Fitting a minibinder to prefoldin subunit 1

How can a small protein hold on to a helical surface where greasy side chains sit among polar and positively charged ones? It has to cover the nonpolar groups while leaving the polar ones with a partner or access to water. That is the problem posed by prefoldin subunit 1 from Dimargaritaceae, whose sequence here may represent a single domain. Every structure and binding effect below, however plausible, is a prediction and has not been measured.

Target sequence: MDQATVSNILRTLQTKIIDGQKQLTAVRAQMQAQERERRRNELTLKEIESLPDDVATYKSVGKMFLQVDQTVVVKDLKKSIEQSIDTSKGLEKKQKYVERELSDCSTSLRDIMHHGRDR

Starting binder, 91 residues: SSKEALKALAKIVSSLLEDVKNGGNNKEPLKKYLKELEEAVKKSPELDPFFKMIFSFMINSIKEMIDNGVSLKDIAETLETFLKFLEDAMN

The predicted pose of the binder on its target:
């Protein structure tokens, strides 16, 4: 394999590695954001579920307090938690796909280093 | 010798990796070590041209990762992979 061919292969690998690492950084940040949102909602749900059934629940909206039905608040929190779980599952699949592509790049790089070292 | 030049350069890469792992979110030490690595490669005339190409590939890849907002954690993972390739090549 001549030097020009090796250089072209390395350039292609470089682009794939940089793009893959950029995607991993973004996916990992999005997963952390989903995890923080999920945990926040789970803590809020736990606090609301510890309240007596006849206690009015209020939401602070700016300087105002709006009375909301406890059942609706619980339903909305559970829906938000479920959405965070579903989003995290999609992000995890994307992460594994990008990690697989980067692993393939690592294998190709290793093969190039073996050929250029002694063959 | 070319093998001794490889070992010296691999030590610089290893030191760089340790500082990235310990340095939090500051990319300035990484940029400093990349400059040191570039100079070390230039000062190693006995280094096989193939390995000069590999080090240039590594250095340019990390520089572009910095410019593209890749996290230090992911840059460290890339450096670990390169260091493993270098260690394999020295054996």
């Amino acid at each position: 394999m001549d030097q020009a061919t090796v250089s072209n292969i390395l350039r292609t690998l470089q682009t794939k590695i940089i793009d893959g690492q950029k995607q991993l950084t973004a996916v990992r940040a999005q997963m952390q954001a989903q995890e923080r949102e999920r945990r926040r909602n789970e803590l809020t749900l736990k606090e609301i579920e510890s309240l007596p059934d006849d206690v009015a629940t209020y939401k602070s909206v700016g300087k105002m307090f709006l009375q909301v039905d406890q059942t609706v608040v619980v339903k909305d929190l559970k829906k938000s938690i479920e959405q965070s779980i579903d989003t995290s599952k999609g992000l995890e699949k994307k992460q594994k796909y990008v990690e697989r592509e980067l692993s393939d790049c690592s294998t190709s790089l290793r093969d190039i280093m073996h050929h250029g070292r002694d063959r | 010798s070319s093998k001794e030049a490889l070992k010296a350069l691999a030590k610089i890469v290893s030191s760089l990796l340790e500082d990235v792992k310990n340095g939090g979110n500051n990319k300035e030490p990484l940029k400093k070590y990349l400059k040191e690595l570039e100079e070390a490669v230039k000062k190693s005339p006995e280094l096989d041209p193939f390995f000069k190409m590999i080090f240039s590939f590594m250095i340019n890849s990390i520089k572009e990762m910095i410019d593209n907002g890749v996290s230090l954690k992911d840059i460290a993972e890339t450096l670990e992979t390169f260091l493993k390739f270098l260690e394999d090549a020295m054996n």

The binder approaches with helices 3 and 4 and the loop between them. Its F50, M53, I54, F57, F82 and F85 meet a patch that includes the target's V6, L10, L109, I112 and M113. Farther along, the loop and its neighbors face the target's Q21, K22, T25 and R28. Mutations always name binder residues, and each variant is compared with its parent, the best design so far.

Up, down or flat: how does F57Q, in helix 3, affect predicted binding?

Result: Down, by a large margin. The parent's phenylalanine rests against the target's L10, Q14 and L109. With glutamine, the complex cannot be placed reliably, so there are no new contacts to interpret. A polar amide may be a poor substitute for a ring between two leucines.

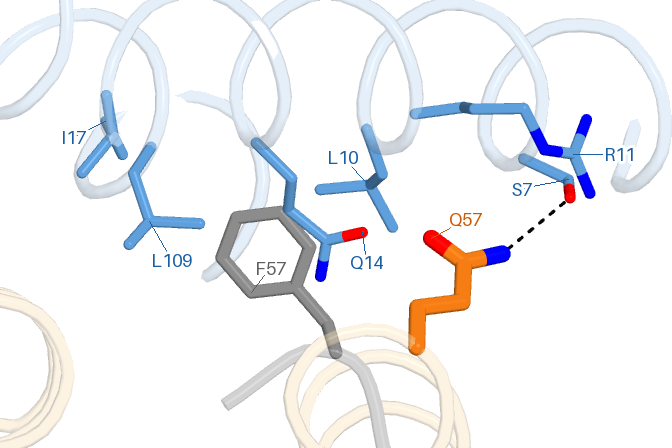
F57Q near target L10, Q14 and L109, with the old side chain gray, the new one orange and target residues blue. In every panel, a dashed line is a polar contact in that particular model; the text counts only contacts that most of the models share.

Evaluate the effect of F57I on the binder's modelled affinity.

Result: Affinity is predicted to fall steeply. Again no trustworthy arrangement of the complex emerges. Isoleucine is nonpolar but shorter and branched near the backbone, so greasiness alone appears unable to replace the ring in this parent.

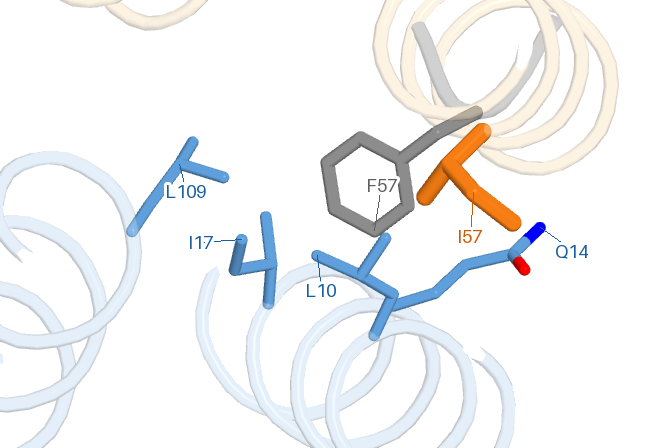
F57I with target L10, Q14, I17 and L109.

Does the loop mutation S71D give better predicted affinity than the parent has?

Result: No, about equal. Serine touches the target's T25 and hydrogen bonds to it through the backbone, whereas aspartate makes no lasting contact. The binder's D74 also loses its bond to the T25 backbone, and its F82 leaves target L109. These contacts seem dispensable here, but the parent stays.

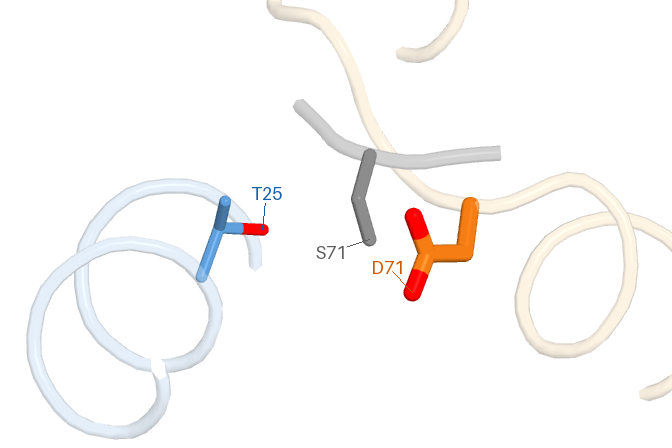
S71D beside target T25.

Is F57Y predicted to be an improvement on the parent?

Result: No, a step backward. Tyrosine keeps target L10, leans on R11 and hydrogen bonds to S7 and R11, but gives up Q14 and L109. The binder's L86 and A89 reach target M113, while its E77 loses a salt bridge to target R28. The hydroxyl may draw the ring toward polar partners at the expense of its original seat.

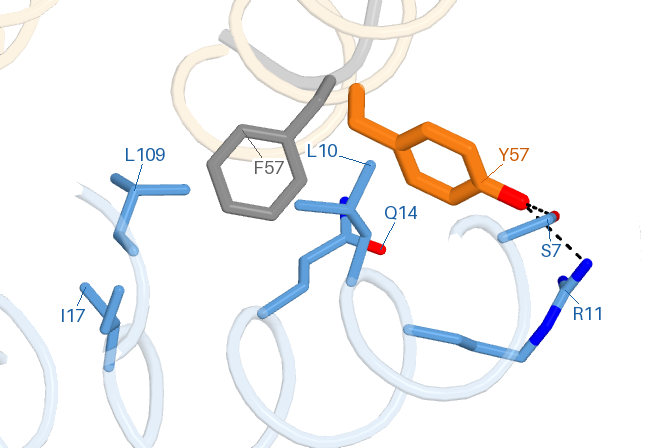
F57Y among target S7, L10, R11, Q14 and L109.

Up, down or flat: what does E64D, in helix 3, do to computed binding?

Result: Down. Both acids lie against the target's I18. Aspartate adds a hydrogen bond to target Q14, but the binder's S61 loses its own bond to that residue. One bond merely replaces another, and the shorter side chain is also generally less comfortable in a helix.

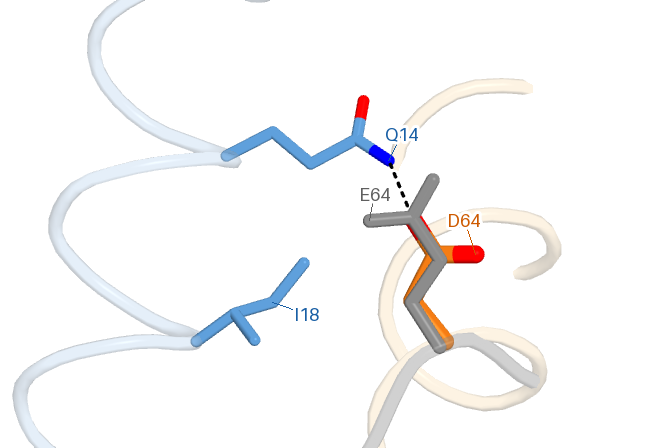
E64D with target Q14 and I18.

Evaluate the effect of E64Y on predicted affinity.

Result: Affinity decreases in the model. Tyrosine retains the contact with target I18 and also touches Q14. The contacts do not explain the loss, though a rigid ring may suit this spot less well than a flexible, charged chain.

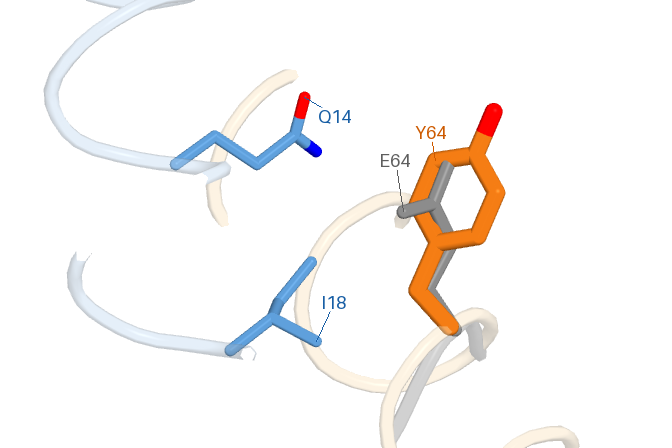
E64Y with target Q14 and I18.

Do I54R in helix 3 and E77N in helix 4 together give better modelled affinity?

Result: No, far poorer. Isoleucine touches both L10 and M113 of the target; arginine keeps only M113, hydrogen bonding to its backbone. Asparagine gives up E77's salt bridge with target R28. The binder shifts, and its F50 comes away from target I112, M113 and G116. A charge in the nonpolar patch is a plausible cause, but the two mutations cannot be judged separately.

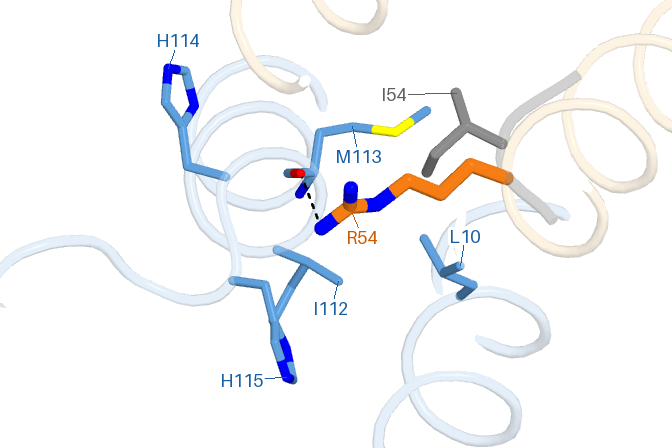
I54R with target L10, I112, M113, H114 and H115.

Is the N68Q variant, altered in helix 3, expected to improve on the parent?

Result: Yes, a predicted improvement. Asparagine simply rests against the target's K22, while glutamine forms a hydrogen bond with it. The extra methylene probably brings the amide within reach. This variant becomes the parent.

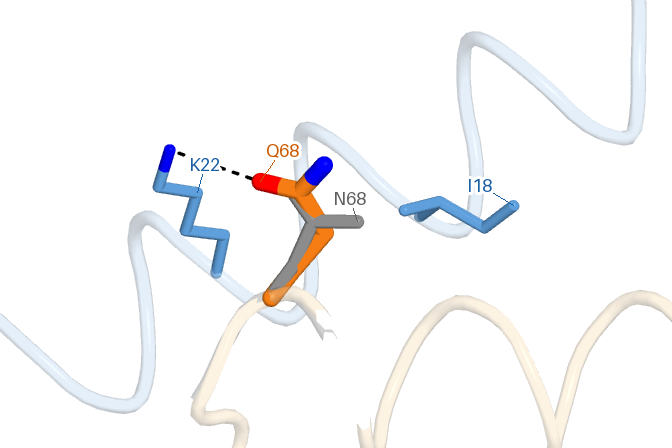
N68Q near target I18 and K22.

Up, down or flat: how does E64R affect predicted binding?

Result: Flat. Arginine keeps target I18 and gains a hydrogen bond to Q14, and the binder's A89 meets target M113. However, its Q68 loses the bond to target K22, and its M53 leaves target Q3. Since reversing the charge is tolerated, length and flexibility may matter more at position 64 than sign. The parent keeps E64.

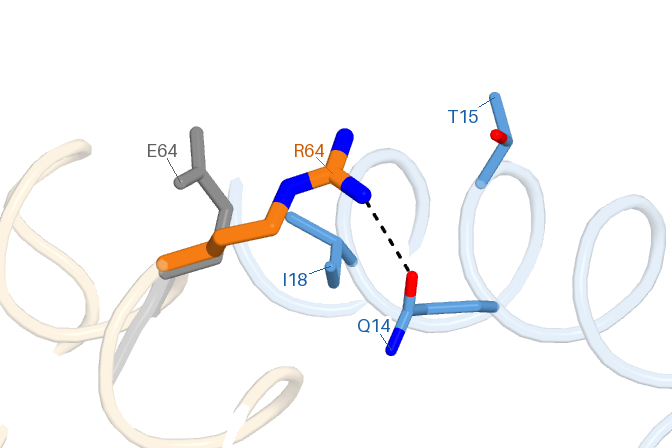
E64R with target Q14, T15 and I18.

Evaluate the effect of D74A, in helix 4, on computed affinity.

Result: Affinity is predicted to increase. Aspartate hydrogen bonds to the target's T25, including its backbone, and forms a salt bridge with R28. Alanine abandons these and settles against target Q21. The binder's S71 now rests on target T25, and its K73 lies near the like-charged R28. Perhaps the acid's bonds do not repay the cost of stripping away its water, while alanine fits easily and favors a helix. D74A joins N68Q in the parent.

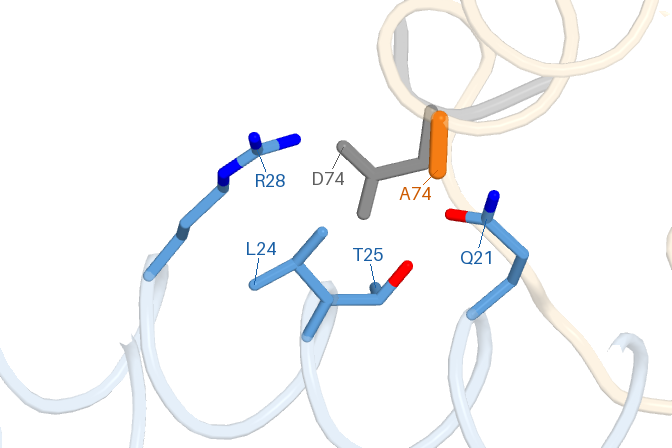
D74A among target Q21, L24, T25 and R28.

Do K73R and F85L, both in helix 4, give better predicted affinity than the parent has?

Result: Yes, better. Arginine, like lysine, lies against the target's R28, so the like charges remain close. Leucine retains phenylalanine's contacts with target L109, R110 and M113, dropping S106. The smaller side chain may fit more easily, but the contacts offer no clear explanation and neither mutation can take sole credit. Both are carried forward.

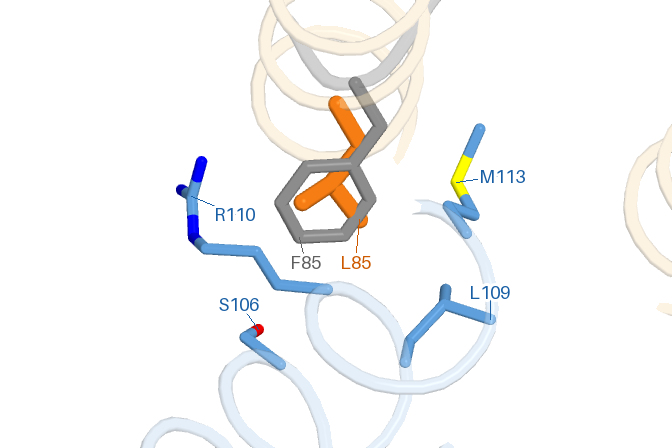
F85L with target S106, L109, R110 and M113.

Is F57T predicted to be an improvement on this parent?

Result: No, roughly equal. Threonine still touches target Q14 but loses L10, L109 and a backbone hydrogen bond to Q14. Elsewhere, the binder's F51, S61 and A89 gain contacts with target R117, I18 and M113, respectively. Those may compensate, or the mutations accumulated since the earlier substitutions at 57 may have reduced reliance on the ring. F57 stays.

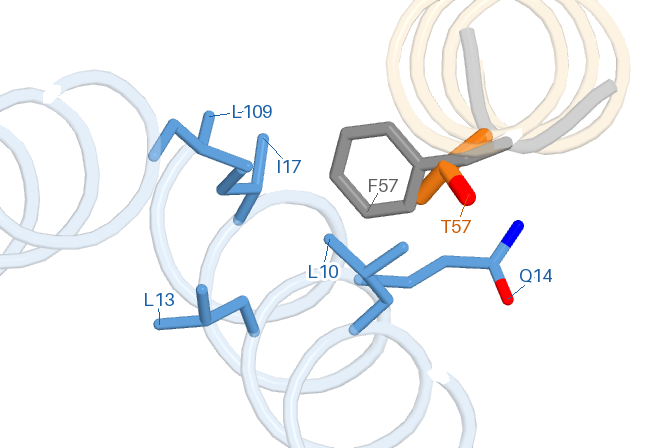
F57T among target L10, L13, Q14, I17 and L109.

Up, down or flat: how does T81M, in helix 4, affect modelled binding?

Result: Flat. Threonine only grazes the target's S106, and methionine meets it more fully. The binder's D88 gains a hydrogen bond to target H114 and its A89 reaches M113, but its M53 leaves target S7 and its F57 loses the backbone bond to Q14. These exchanges appear to cancel, and the parent is unchanged.

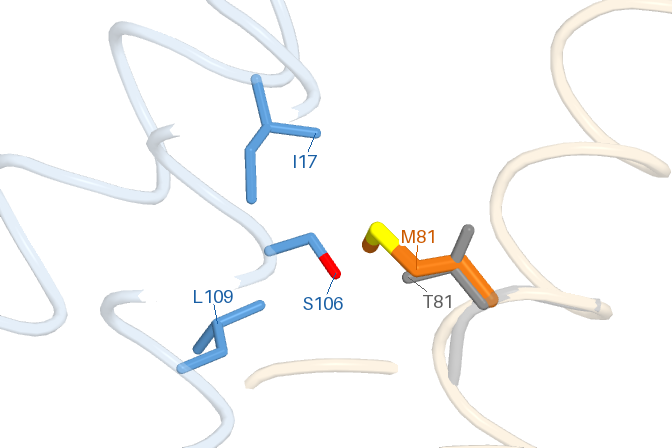
T81M near target I17, S106 and L109.

Evaluate the combined effect of N25D, in a binder loop, and F57T on predicted affinity.

Result: No discernible effect is predicted. Neither asparagine nor aspartate at binder position 25 engages the target. T57 again keeps only target Q14, with the binder's F51 and S61 reaching target R117 and I18, and its D88 bonding to H114. The outcome matches F57T alone, suggesting that N25D adds little. Neither is kept.

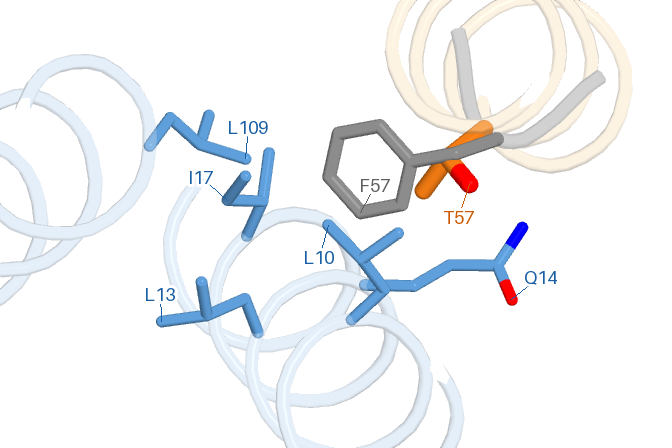
F57T with target L10, L13, Q14, I17 and L109.

Does F51E, in helix 3, give better computed affinity than the parent has?

Result: No, poorer. Phenylalanine just brushes the target's M113, and glutamate holds no contact. The binder's F50, F55 and F57 gain target V6, M113 and I17, respectively, but its I54 leaves L10, its F82 leaves L109, and F57 loses its backbone bond to Q14. Such scattered changes suggest that F51 supports the surrounding nonpolar cluster, which a charge unsettles.

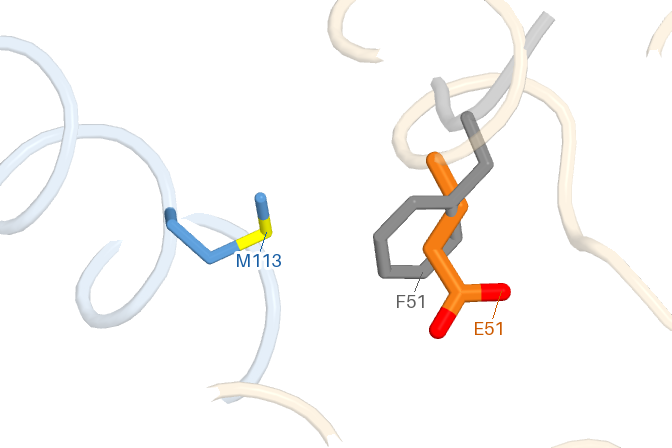
F51E near target M113.

Is A40I, in helix 2, predicted to improve on the parent?

Result: No, roughly equal. Neither side chain reaches the target, and the only contact lost is between binder M53 and target S7. Added bulk so far from the interface appears to matter little, and A40 stays.

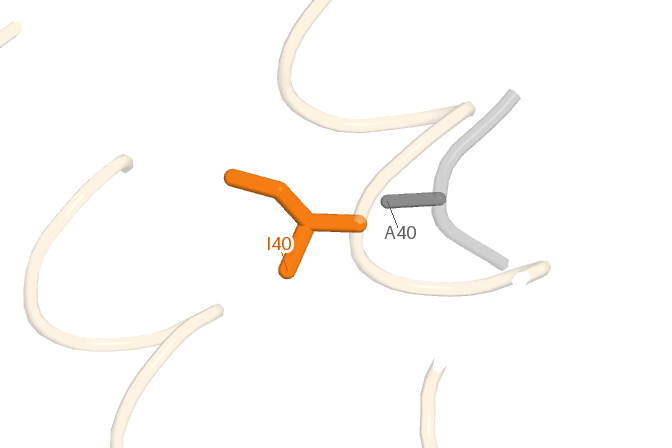
A40I, with no target residue close enough to be drawn.

The best design overall carries N68Q, K73R, D74A and F85L. It is predicted to bind far better than the starting binder, with a confidently modelled interface.

Final sequence: SSKEALKALAKIVSSLLEDVKNGGNNKEPLKKYLKELEEAVKKSPELDPFFKMIFSFMINSIKEMIDQGVSLRAIAETLETFLKLLEDAMN

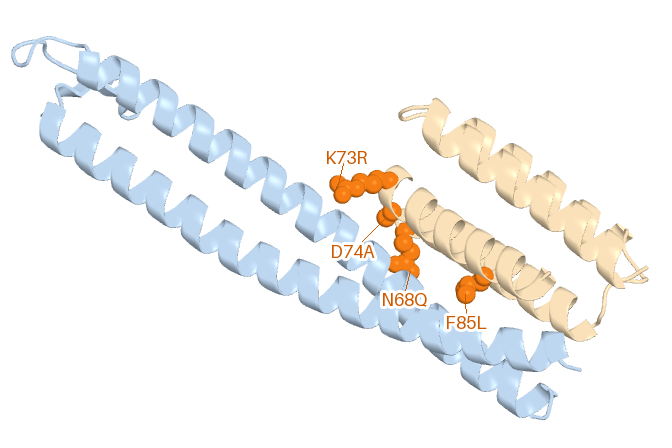
The final complex, with the target pale blue, the binder pale orange and side chains that differ from the start as orange spheres.

What does this target want from a binder? The predictions favor nonpolar side chains at binder positions 50, 53, 54, 57, 82 and 85, covering the target's V6, L10, L109, I112 and M113, with F51 in support. Phenylalanine is the safest choice at 57, although threonine is tolerated in the later parent. Leucine at 85 is favored together with arginine at 73.

Along the more polar stretch, the predictions favor glutamine at binder position 68 to reach target K22, alanine at 74 beside target Q21, and a long, flexible glutamate or arginine at 64 against target I18. The best design also retains hydrogen bonds from binder S61 and T78 to target Q14 and Q21, and the salt bridge from binder E77 to target R28.

The changes to avoid, on these predictions, are glutamine, isoleucine or tyrosine at 57, aspartate or tyrosine at 64, glutamate at 51, and I54R combined with E77N. An extra hydrogen bond or salt bridge is no guarantee of better predicted binding, so each should be weighed against the fit of the residues around it.